Redesigning a nanobody against a META domain protein

The surface this nanobody covered lay on a META domain-containing protein from Rhodobacterales, where an exposed strand ran beside a helical stretch. Aromatic and aliphatic side chains lined the site, with acidic ones around them.

Target sequence: MPPVGAWVLQSDPSITLEVDAEFNFYGQGPCNRYFGRFEVVETGLRSGPIGATLMACPNLDQEFAYFSALEATRSTAVEDGQLVLRSAEGAALVFSPQP

Starting nanobody: EVQLVESGGGLVQPGGSLRLSCTASGMIFNIYEMGWYRQAPGNQRELAATIYDTGAKNYADSVKGRFTISRDKNTVYLQMNSLKPEDTAVYYCHLARVDDEDYYFSYWGQGTQVTVSS

The predicted pose of the binder on its target:
């Protein structure tokens, strides 16, 4: 089931993630607003390409790294009220509900 | 659909060299950035080197002077010299392209393993 809601990244709450009932996601990245979609496949989840606005900023390499973590996501879970996105290698992004 | 195919990884002794290459297929237009990110087990992906459509280059501090990025059309290369055990990681090719509505789209390869050990 998609983790429908609005979320903020615990490591940097300026980064936001919203997920809808069709597994579309969007939000504010380190630099730009972004969007994409998870697809449910036989082995879990797989992200399609992530699109974003084109604002110049000094943190673009951090933005690409964040997008890579989203694209690496294979499963989602809500644990103790927190959204956890996990890759096959065990790396995780942890989000809290947006206040 | 853009597909990125990496090659050139492998096992090398400390002080050795490797040359990674990555070719984008599927479409050829408006490439804004191509680059290399690396990921050691348990860590997040981090920048190694990237090159922009302007020719500007950006390197992580840990690889400056040892790695050289270059691009020829749809192919990006990473020359890695003076390799250290700390460079051991999966290296992922990245490409960002601009569409005709001033958005960019980000694409990643499946990665190539680089192992530096004696």
């Amino acid at each position: 089931m998609p983790p429908v809601g609005a979320w903020v990244l615990q490591s940097d709450p300026s980064i936001t993630l919203e997920v809808d009932a069709e597994f579309n996601f969007y939000g504010q990245g380190p630099c730009n607003r972004y969007f994409g979609r998870f697809e449910v496949v036989e082995t879990g989840l797989r992200s399609g390409p992530i699109g974003a606005t084109l604002m110049a900023c000094p943190n673009l390499d951090q933005e690409f790294a964040y997008f890579s973590a989203l694209e690496a996501t294979r499963s989602t879970a809500v644990e103790d009220g927190q959204l956890v996105l996990r890759s096959a290698e065990g790396a995780a992004l942890v989000f809290s509900p947006q206040p | 659909e853009v597909q990125l195919v990496e090659s050139g990884g492998g096992l090398v002794q400390p002080g050795g060299s490797l040359r990674l290459s990555c070719t984008a297929s599927g479409m050829i237009f408006n490439i804004y950035e191509m680059g290399w990110y690396r990921q050691a087990p348990g860590n997040q992906r981090e920048l190694a080197a990237t090159i922009y459509d302007t020719g500007a280059k950006n390197y992580a501090d840990s690889v400056k002077g040892r790695f050289t990025i270059s691009r020829d059309k749809n192919t990006v290369y990473l020359q890695m010299n003076s390799l250290k055990p700390e460079d051991t990681a999966v290296y992922y090719c990245h490409l960002a392209r601009v569409d005709d509505e001033d958005y960019y789209f980000s694409y990643w390869g499946q990665g190539t393993q680089v192992t530096v050990s004696s």

Residues are numbered sequentially along each chain, not by an antibody scheme. All structures and outcomes here were computed from models of the interface, and none was measured.

At the start, the nanobody's CDR3 lay along the strand, making backbone hydrogen bonds to target Ile50 and Ala52, while CDR1, CDR3 and framework side chains gathered around target Phe64 on the helix. Each design was built on the best one so far, the reference, and compared with it.

In our computational screen, Phe105 to Leu in CDR3 was predicted to weaken binding. The phenylalanine had rested against target Phe35 and Gly51, and with leucine the complex could not be modelled reliably. A flat ring probably suits this spot, where glycine leaves the strand's backbone exposed.

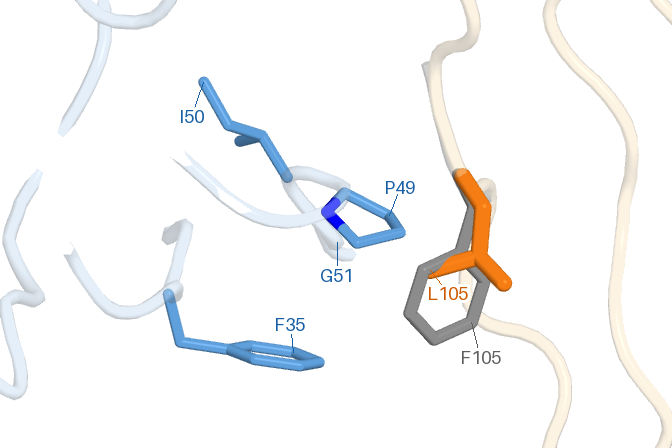
Phe105 to Leu near target Phe35 and Gly51, with the old side chain gray, the new one orange and target residues blue. Dashes in these pictures mark polar contacts in a single prediction; the text counts only contacts that most of the models share.

Combining Tyr32 to Phe in CDR1, Tyr52 to His in CDR2 and Tyr107 to Leu in CDR3 gave a far worse predicted binder than the reference. Tyr32 had contacted target Leu54 and Leu60, Tyr52 had grazed Leu60 and Phe64, and Tyr107 had covered Pro49. No trustworthy pose emerged, and the loss could not be assigned to one edit.

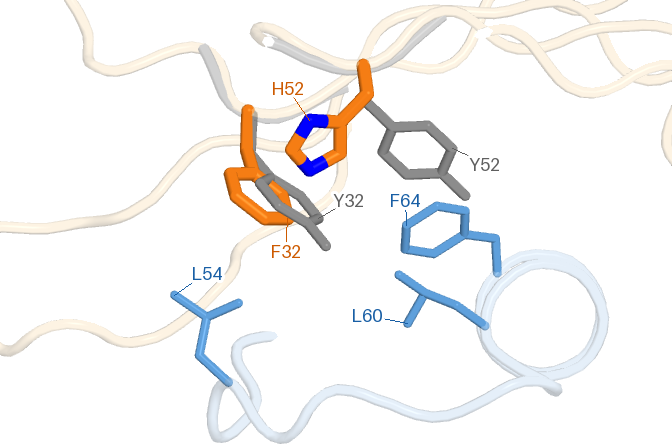
Tyr32 to Phe and Tyr52 to His, laid onto the earlier pose, near target Leu54, Leu60 and Phe64.

With Tyr32 to Phe, Glu33 to Asp and Ala96 to Ser in the sequence, expected affinity was far lower. Glu33 in CDR1 and Ala96 in CDR3 had both leaned on target Phe64. A shorter acid and a new hydroxyl may have suited that ring poorly, though the model gave no dependable placement to check.

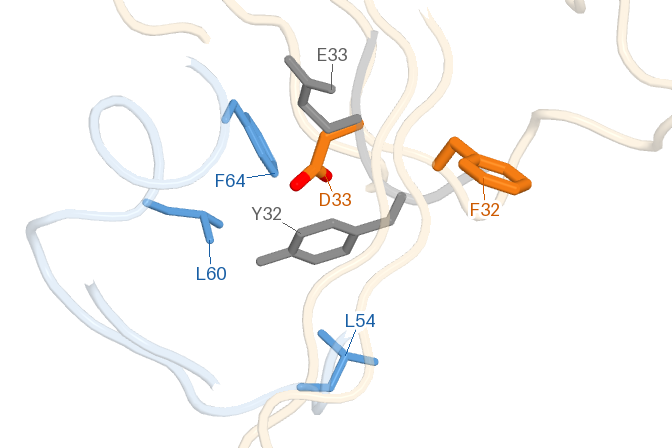
Tyr32 to Phe and Glu33 to Asp, laid onto the earlier pose, near target Leu54, Leu60 and Phe64.

Tyr103 to Asn, in CDR3, was predicted to weaken binding. The tyrosine had spanned target Phe35, Ala52 and Thr53, while the variant's position on the target was uncertain. A short polar amide presumably could not cover as much surface.

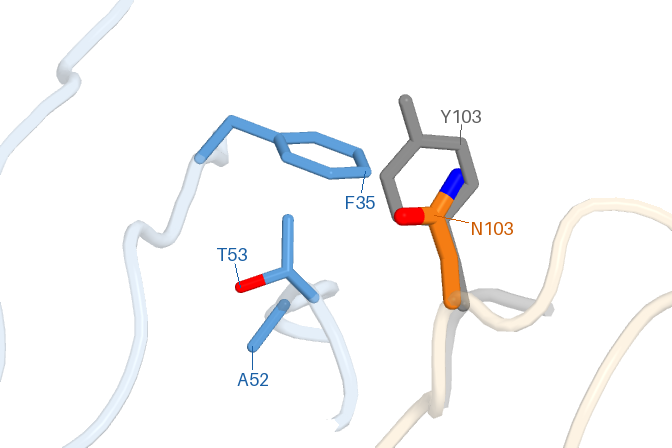
Tyr103 to Asn beside target Phe35, Ala52 and Thr53.

The design carrying Tyr32 to Trp, Tyr104 to Leu and Ser106 to Lys was a far worse binder in the predictions. Within CDR3, Tyr104 had reached from the strand to target Phe64 and Phe67 and hydrogen-bonded to Glu63, and the backbones of Tyr104 and Ser106 had paired with the strand. A charge beside that nonpolar surface could have been costly, but no convincing complex emerged and no edit was isolated.

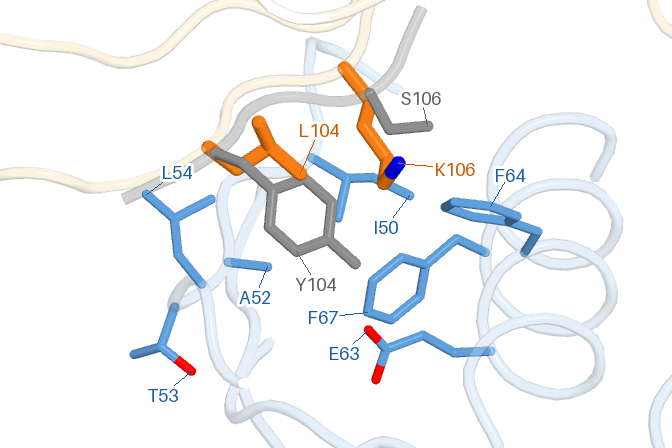
Tyr104 to Leu and Ser106 to Lys near target Ile50, Ala52, Phe64 and Phe67.

Once Asp102 to Arg was in CDR3, predicted affinity was higher, and this design became the reference. The aspartate had only brushed target Thr53 and Leu54. Arginine did the same and also skimmed Ala52, while the nanobody's Tyr104 lost contact with Thr53. Reversing the charge may have helped against an acidic target, but the contacts did not explain the gain.

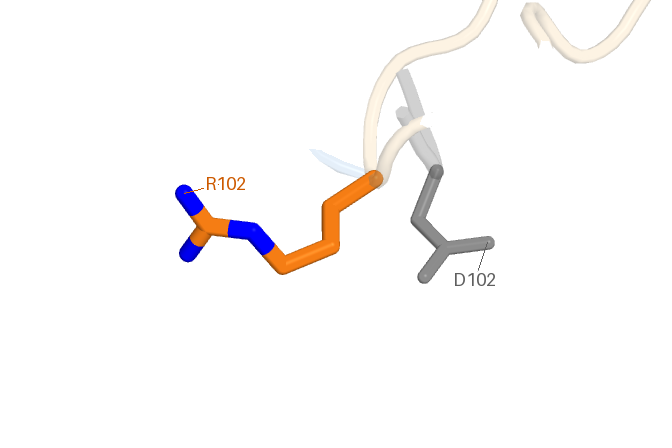
Asp102 to Arg, with no target residue close enough to be drawn.

Tyr107 to Phe was predicted to leave binding about the same, so the tyrosine stayed. Either ring lay on target Pro49, suggesting that the hydroxyl mattered little. Elsewhere, nanobody Tyr37 gained a hydrogen bond to the backbone of target Asp61, and Tyr52 settled against Leu60 and Phe64, without net benefit.

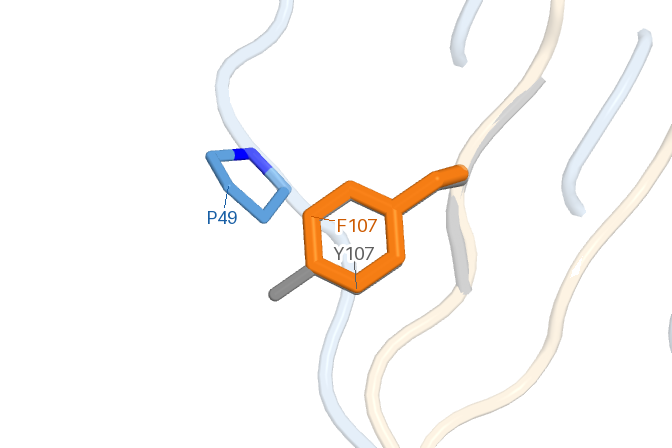
Tyr107 to Phe beside target Pro49.

The Phe105 to Asn variant was modelled as a far worse binder than the reference. Without the ring against target Phe35 and Gly51, the nanobody could not be placed with confidence. Asparagine gives up greasy character as well as aromatic shape, which may be why the penalty was large.

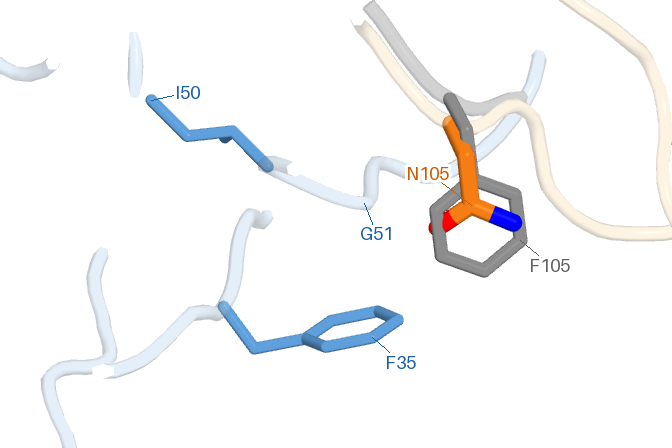
Phe105 to Asn near target Phe35, Ile50 and Gly51.

With Phe105 to Ile, expected affinity was lower. Isoleucine lost target Phe35 and only grazed Pro49, Ile50 and Gly51. Framework Arg45 gained a salt bridge to target Glu71, while framework Trp108 came away from Phe64. Taken with leucine and asparagine, this suggested that position 105 needed the ring itself, beyond mere hydrophobicity.

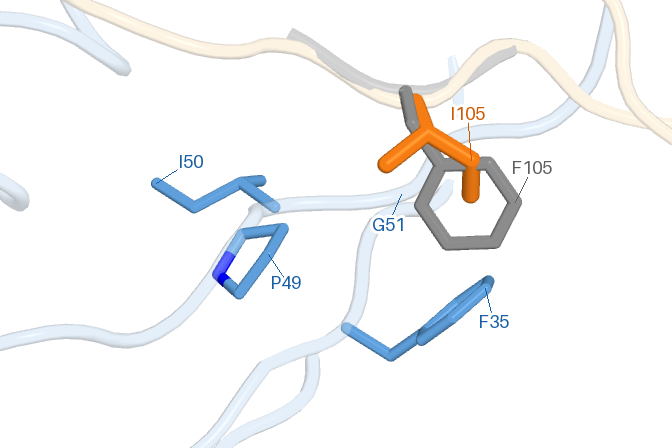
Phe105 to Ile near target Phe35, Pro49, Ile50 and Gly51.

In the screen, Arg102 to Tyr was predicted to weaken binding. Where arginine had skimmed the target, tyrosine made a backbone hydrogen bond with Leu54. Nanobody Gln44 and Asn58 also gained hydrogen bonds, to the backbone of target Ala92 and to Asp61, respectively. These additions did not account for the decline.

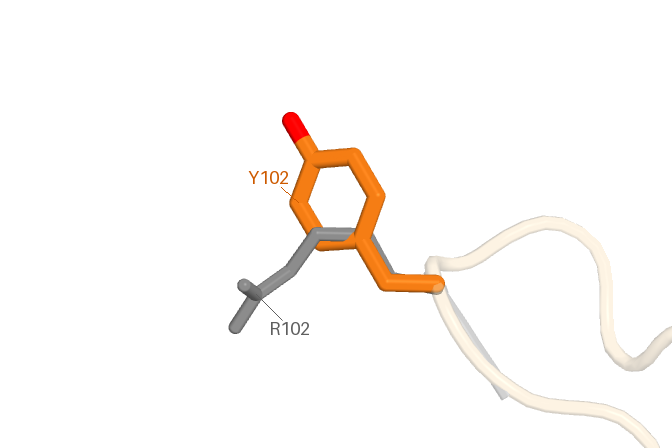
Arg102 to Tyr, with no target residue near enough to be shown.

Together, Tyr52 to Arg, Arg102 to His and Ser106 to Leu made a better predicted binder, and all three were carried forward in the new reference. Leu106 kept serine's backbone bond to target Ile50 and added side-chain packing against Ile50, Phe64 and Phe67, a nonpolar cluster between strand and helix. His102 made a backbone bond with target Leu54, whereas Arg52 held no lasting contact.

The surroundings shifted too. Framework Tyr37, Gln39 and Gln44 met target Ser68, Glu89 and Ala91, respectively. Nanobody His94 left target Phe64, and Tyr104 lost its packing on Ala52 and its bond to Glu63. This design alone could not apportion the credit.

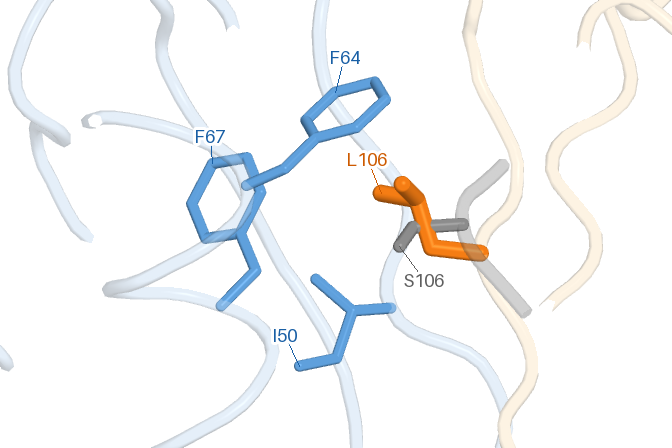
Ser106 to Leu among target Ile50, Phe64 and Phe67.

With Asn58 to Val in CDR2, computed affinity was essentially unchanged, and asparagine was kept. Its hydrogen bond to target Asp61 gave way to a glancing contact. That bond was apparently worth little, as is common where water can compete.

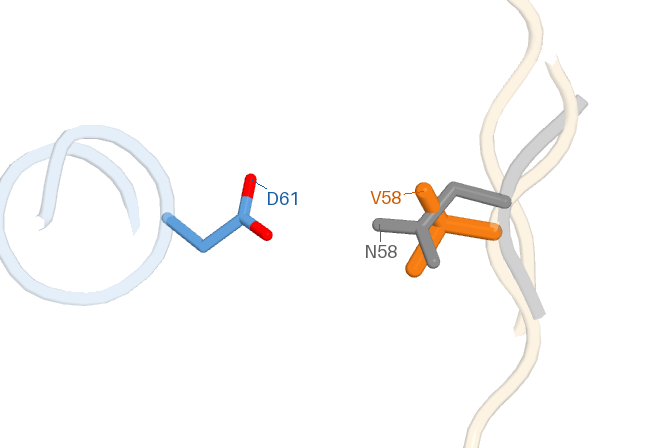
Asn58 to Val beside target Asp61.

Leu106 to Ser, restoring the original residue, was predicted to weaken binding greatly. The backbone bond to target Ile50 survived, but the packing against Ile50, Phe64 and Phe67 vanished. Nanobody His94 and Tyr104 recovered their earlier contacts, including the bond to target Glu63, without making up the loss. This isolated leucine as a major contributor, most likely because it filled the nonpolar space that serine left open.

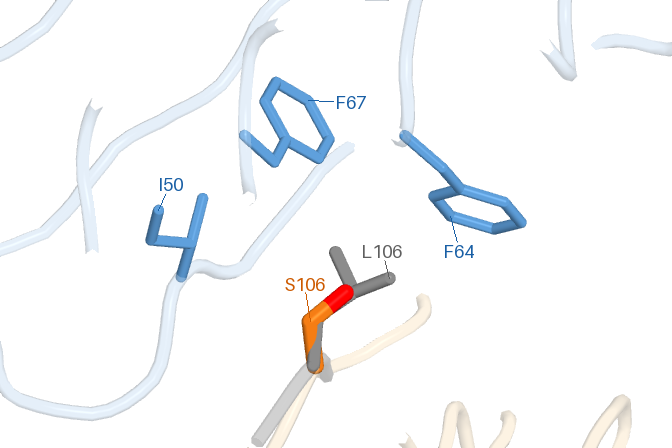
Leu106 to Ser among target Ile50, Phe64 and Phe67.

The Tyr104 to Phe variant was about as good a predicted binder as the reference, which stayed in place. Both residues made the backbone bond to target Ala52 and contacted Leu54, Leu60 and Phe64. With the Glu63 bond already absent, the hydroxyl seemed dispensable.

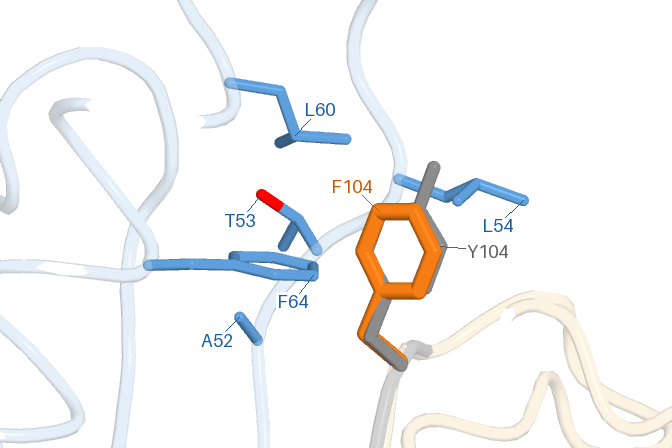
Tyr104 to Phe near target Ala52, Leu54, Leu60 and Phe64.

Once Glu33 to Ala, Tyr103 to Arg and Leu106 to Ser were introduced, expected affinity was far lower. Ala33 sat more closely against target Phe64 than glutamate had, but Arg103 kept only Phe35, losing Ala52 and Thr53, and Ser106 again left the nonpolar cluster uncovered. Since serine alone had caused a large predicted loss, the other edits could not be judged.

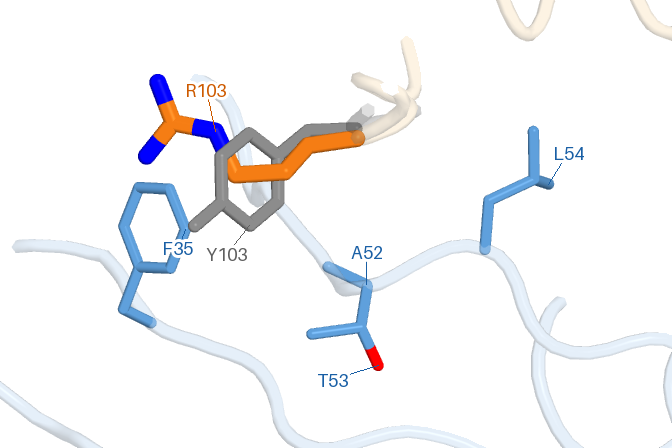
Tyr103 to Arg near target Phe35, Ala52, Thr53 and Leu54.

The combination of Tyr103 to Gly, Tyr104 to Arg and Leu106 to Met was predicted to weaken binding severely. No reliable bound arrangement was found. Glycine removed the ring on target Phe35, arginine brought charge to a position facing Leu54 and Phe64, and methionine replaced the leucine against Phe67 with a more flexible chain. Any of these could have contributed.

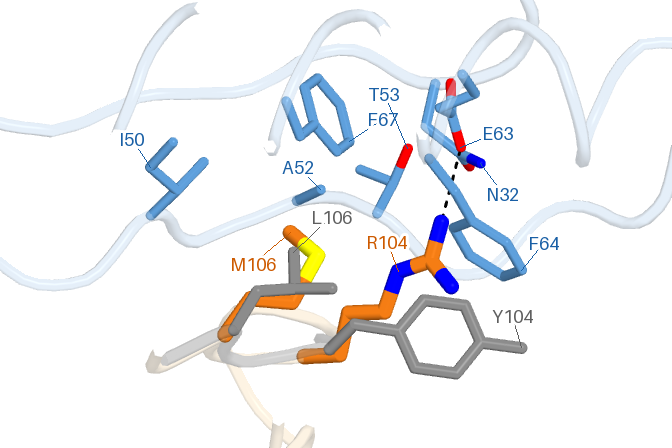
Tyr104 to Arg and Leu106 to Met near target Ile50, Ala52, Phe64 and Phe67.

The design with Ala96 to Ser, Tyr103 to Arg and Tyr104 to Trp was a far worse binder by prediction. Ser96 loosened the contact with target Phe64, and Arg103 only brushed Phe35 and Ala52. Trp104 kept its backbone bond and trading of contacts was modest, with target Ala52 gained and Leu60 lost. Leu106 was still present, so it evidently could not offset these combined changes.

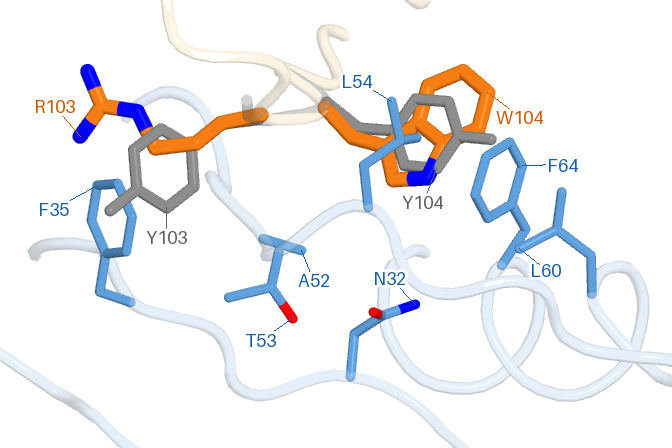
Tyr104 to Trp and Tyr103 to Arg near target Phe35, Ala52, Leu54 and Phe64.

With Glu33 to Trp, Tyr103 to Trp and Leu106 to Ile, modelled affinity was far lower. Trp33 lay against target Phe64, and Trp103 kept the tyrosine's partners. Ile106 retained the backbone bond and still reached Phe64 and Phe67, but lost side-chain contact with Ile50. Nanobody Tyr104 regained its bond to target Glu63, while Tyr32 left Leu60 and Gln44 lost its bond to Ala92. Added bulk or isoleucine's different branching may have disturbed the fit, though the contacts explained so large a drop poorly.

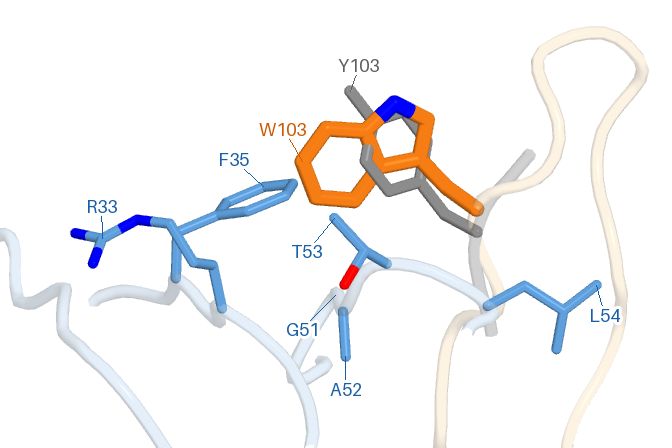
Tyr103 to Trp near target Phe35, Ala52 and Thr53.

In our screen, Tyr104 to Ile was predicted to strengthen binding, and it was kept. Isoleucine preserved the backbone bond to target Ala52 and the contact with Leu54, gained packing on Ala52, and gave up Leu60 and Phe64. Beta-branched residues favor extended backbones, so it may have steadied the pairing with the strand while Leu106 covered the helix.

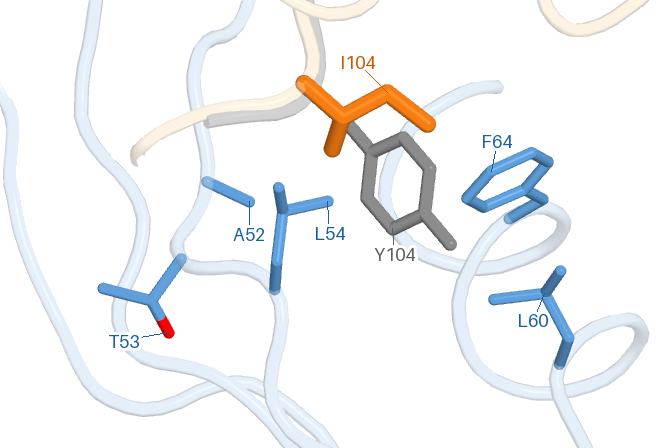
Tyr104 to Ile near target Ala52, Leu54, Leu60 and Phe64.

That design was the best overall, with a confidently modelled interface and far better predicted binding than the start. It carried Tyr52 to Arg, Asp102 to His, Tyr104 to Ile and Ser106 to Leu.

Final nanobody: EVQLVESGGGLVQPGGSLRLSCTASGMIFNIYEMGWYRQAPGNQRELAATIRDTGAKNYADSVKGRFTISRDKNTVYLQMNSLKPEDTAVYYCHLARVDDEHYIFLYWGQGTQVTVSS

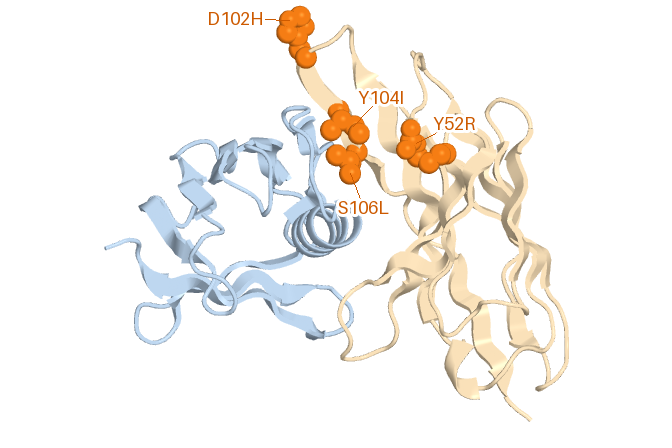
The whole final complex, with the target pale blue, the nanobody pale orange and side chains that differ from the start as orange spheres.

For this target, the predictions favored a CDR3 that paired with the exposed strand, through backbone bonds from positions 104 and 106 to target Ala52 and Ile50, and presented closely fitting nonpolar side chains. They favored tyrosine at 103 and phenylalanine at 105 against target Phe35, isoleucine at 104 against Ala52 and Leu54, and leucine at 106 against Phe64 and Phe67. Either tyrosine or phenylalanine served at 107, over target Pro49. The framework extended the modelled interface, with Trp108 on the helix, Arg45 paired with target Glu71, and Gln39, Gly42 and Tyr92 hydrogen-bonding around target Ser87 and Glu89, though none of these was edited.

The predictions argued against small polar side chains at 103, 105 and 106, and against aliphatic replacements for the ring at 105. Every design that put a charge at 103, 104 or 106 also fared badly, although always alongside other edits. Extra hydrogen bonds, including those to target Asp61 and Glu63, were a poor guide to predicted affinity, which seemed to depend more on how well CDR3 fitted the nonpolar surface.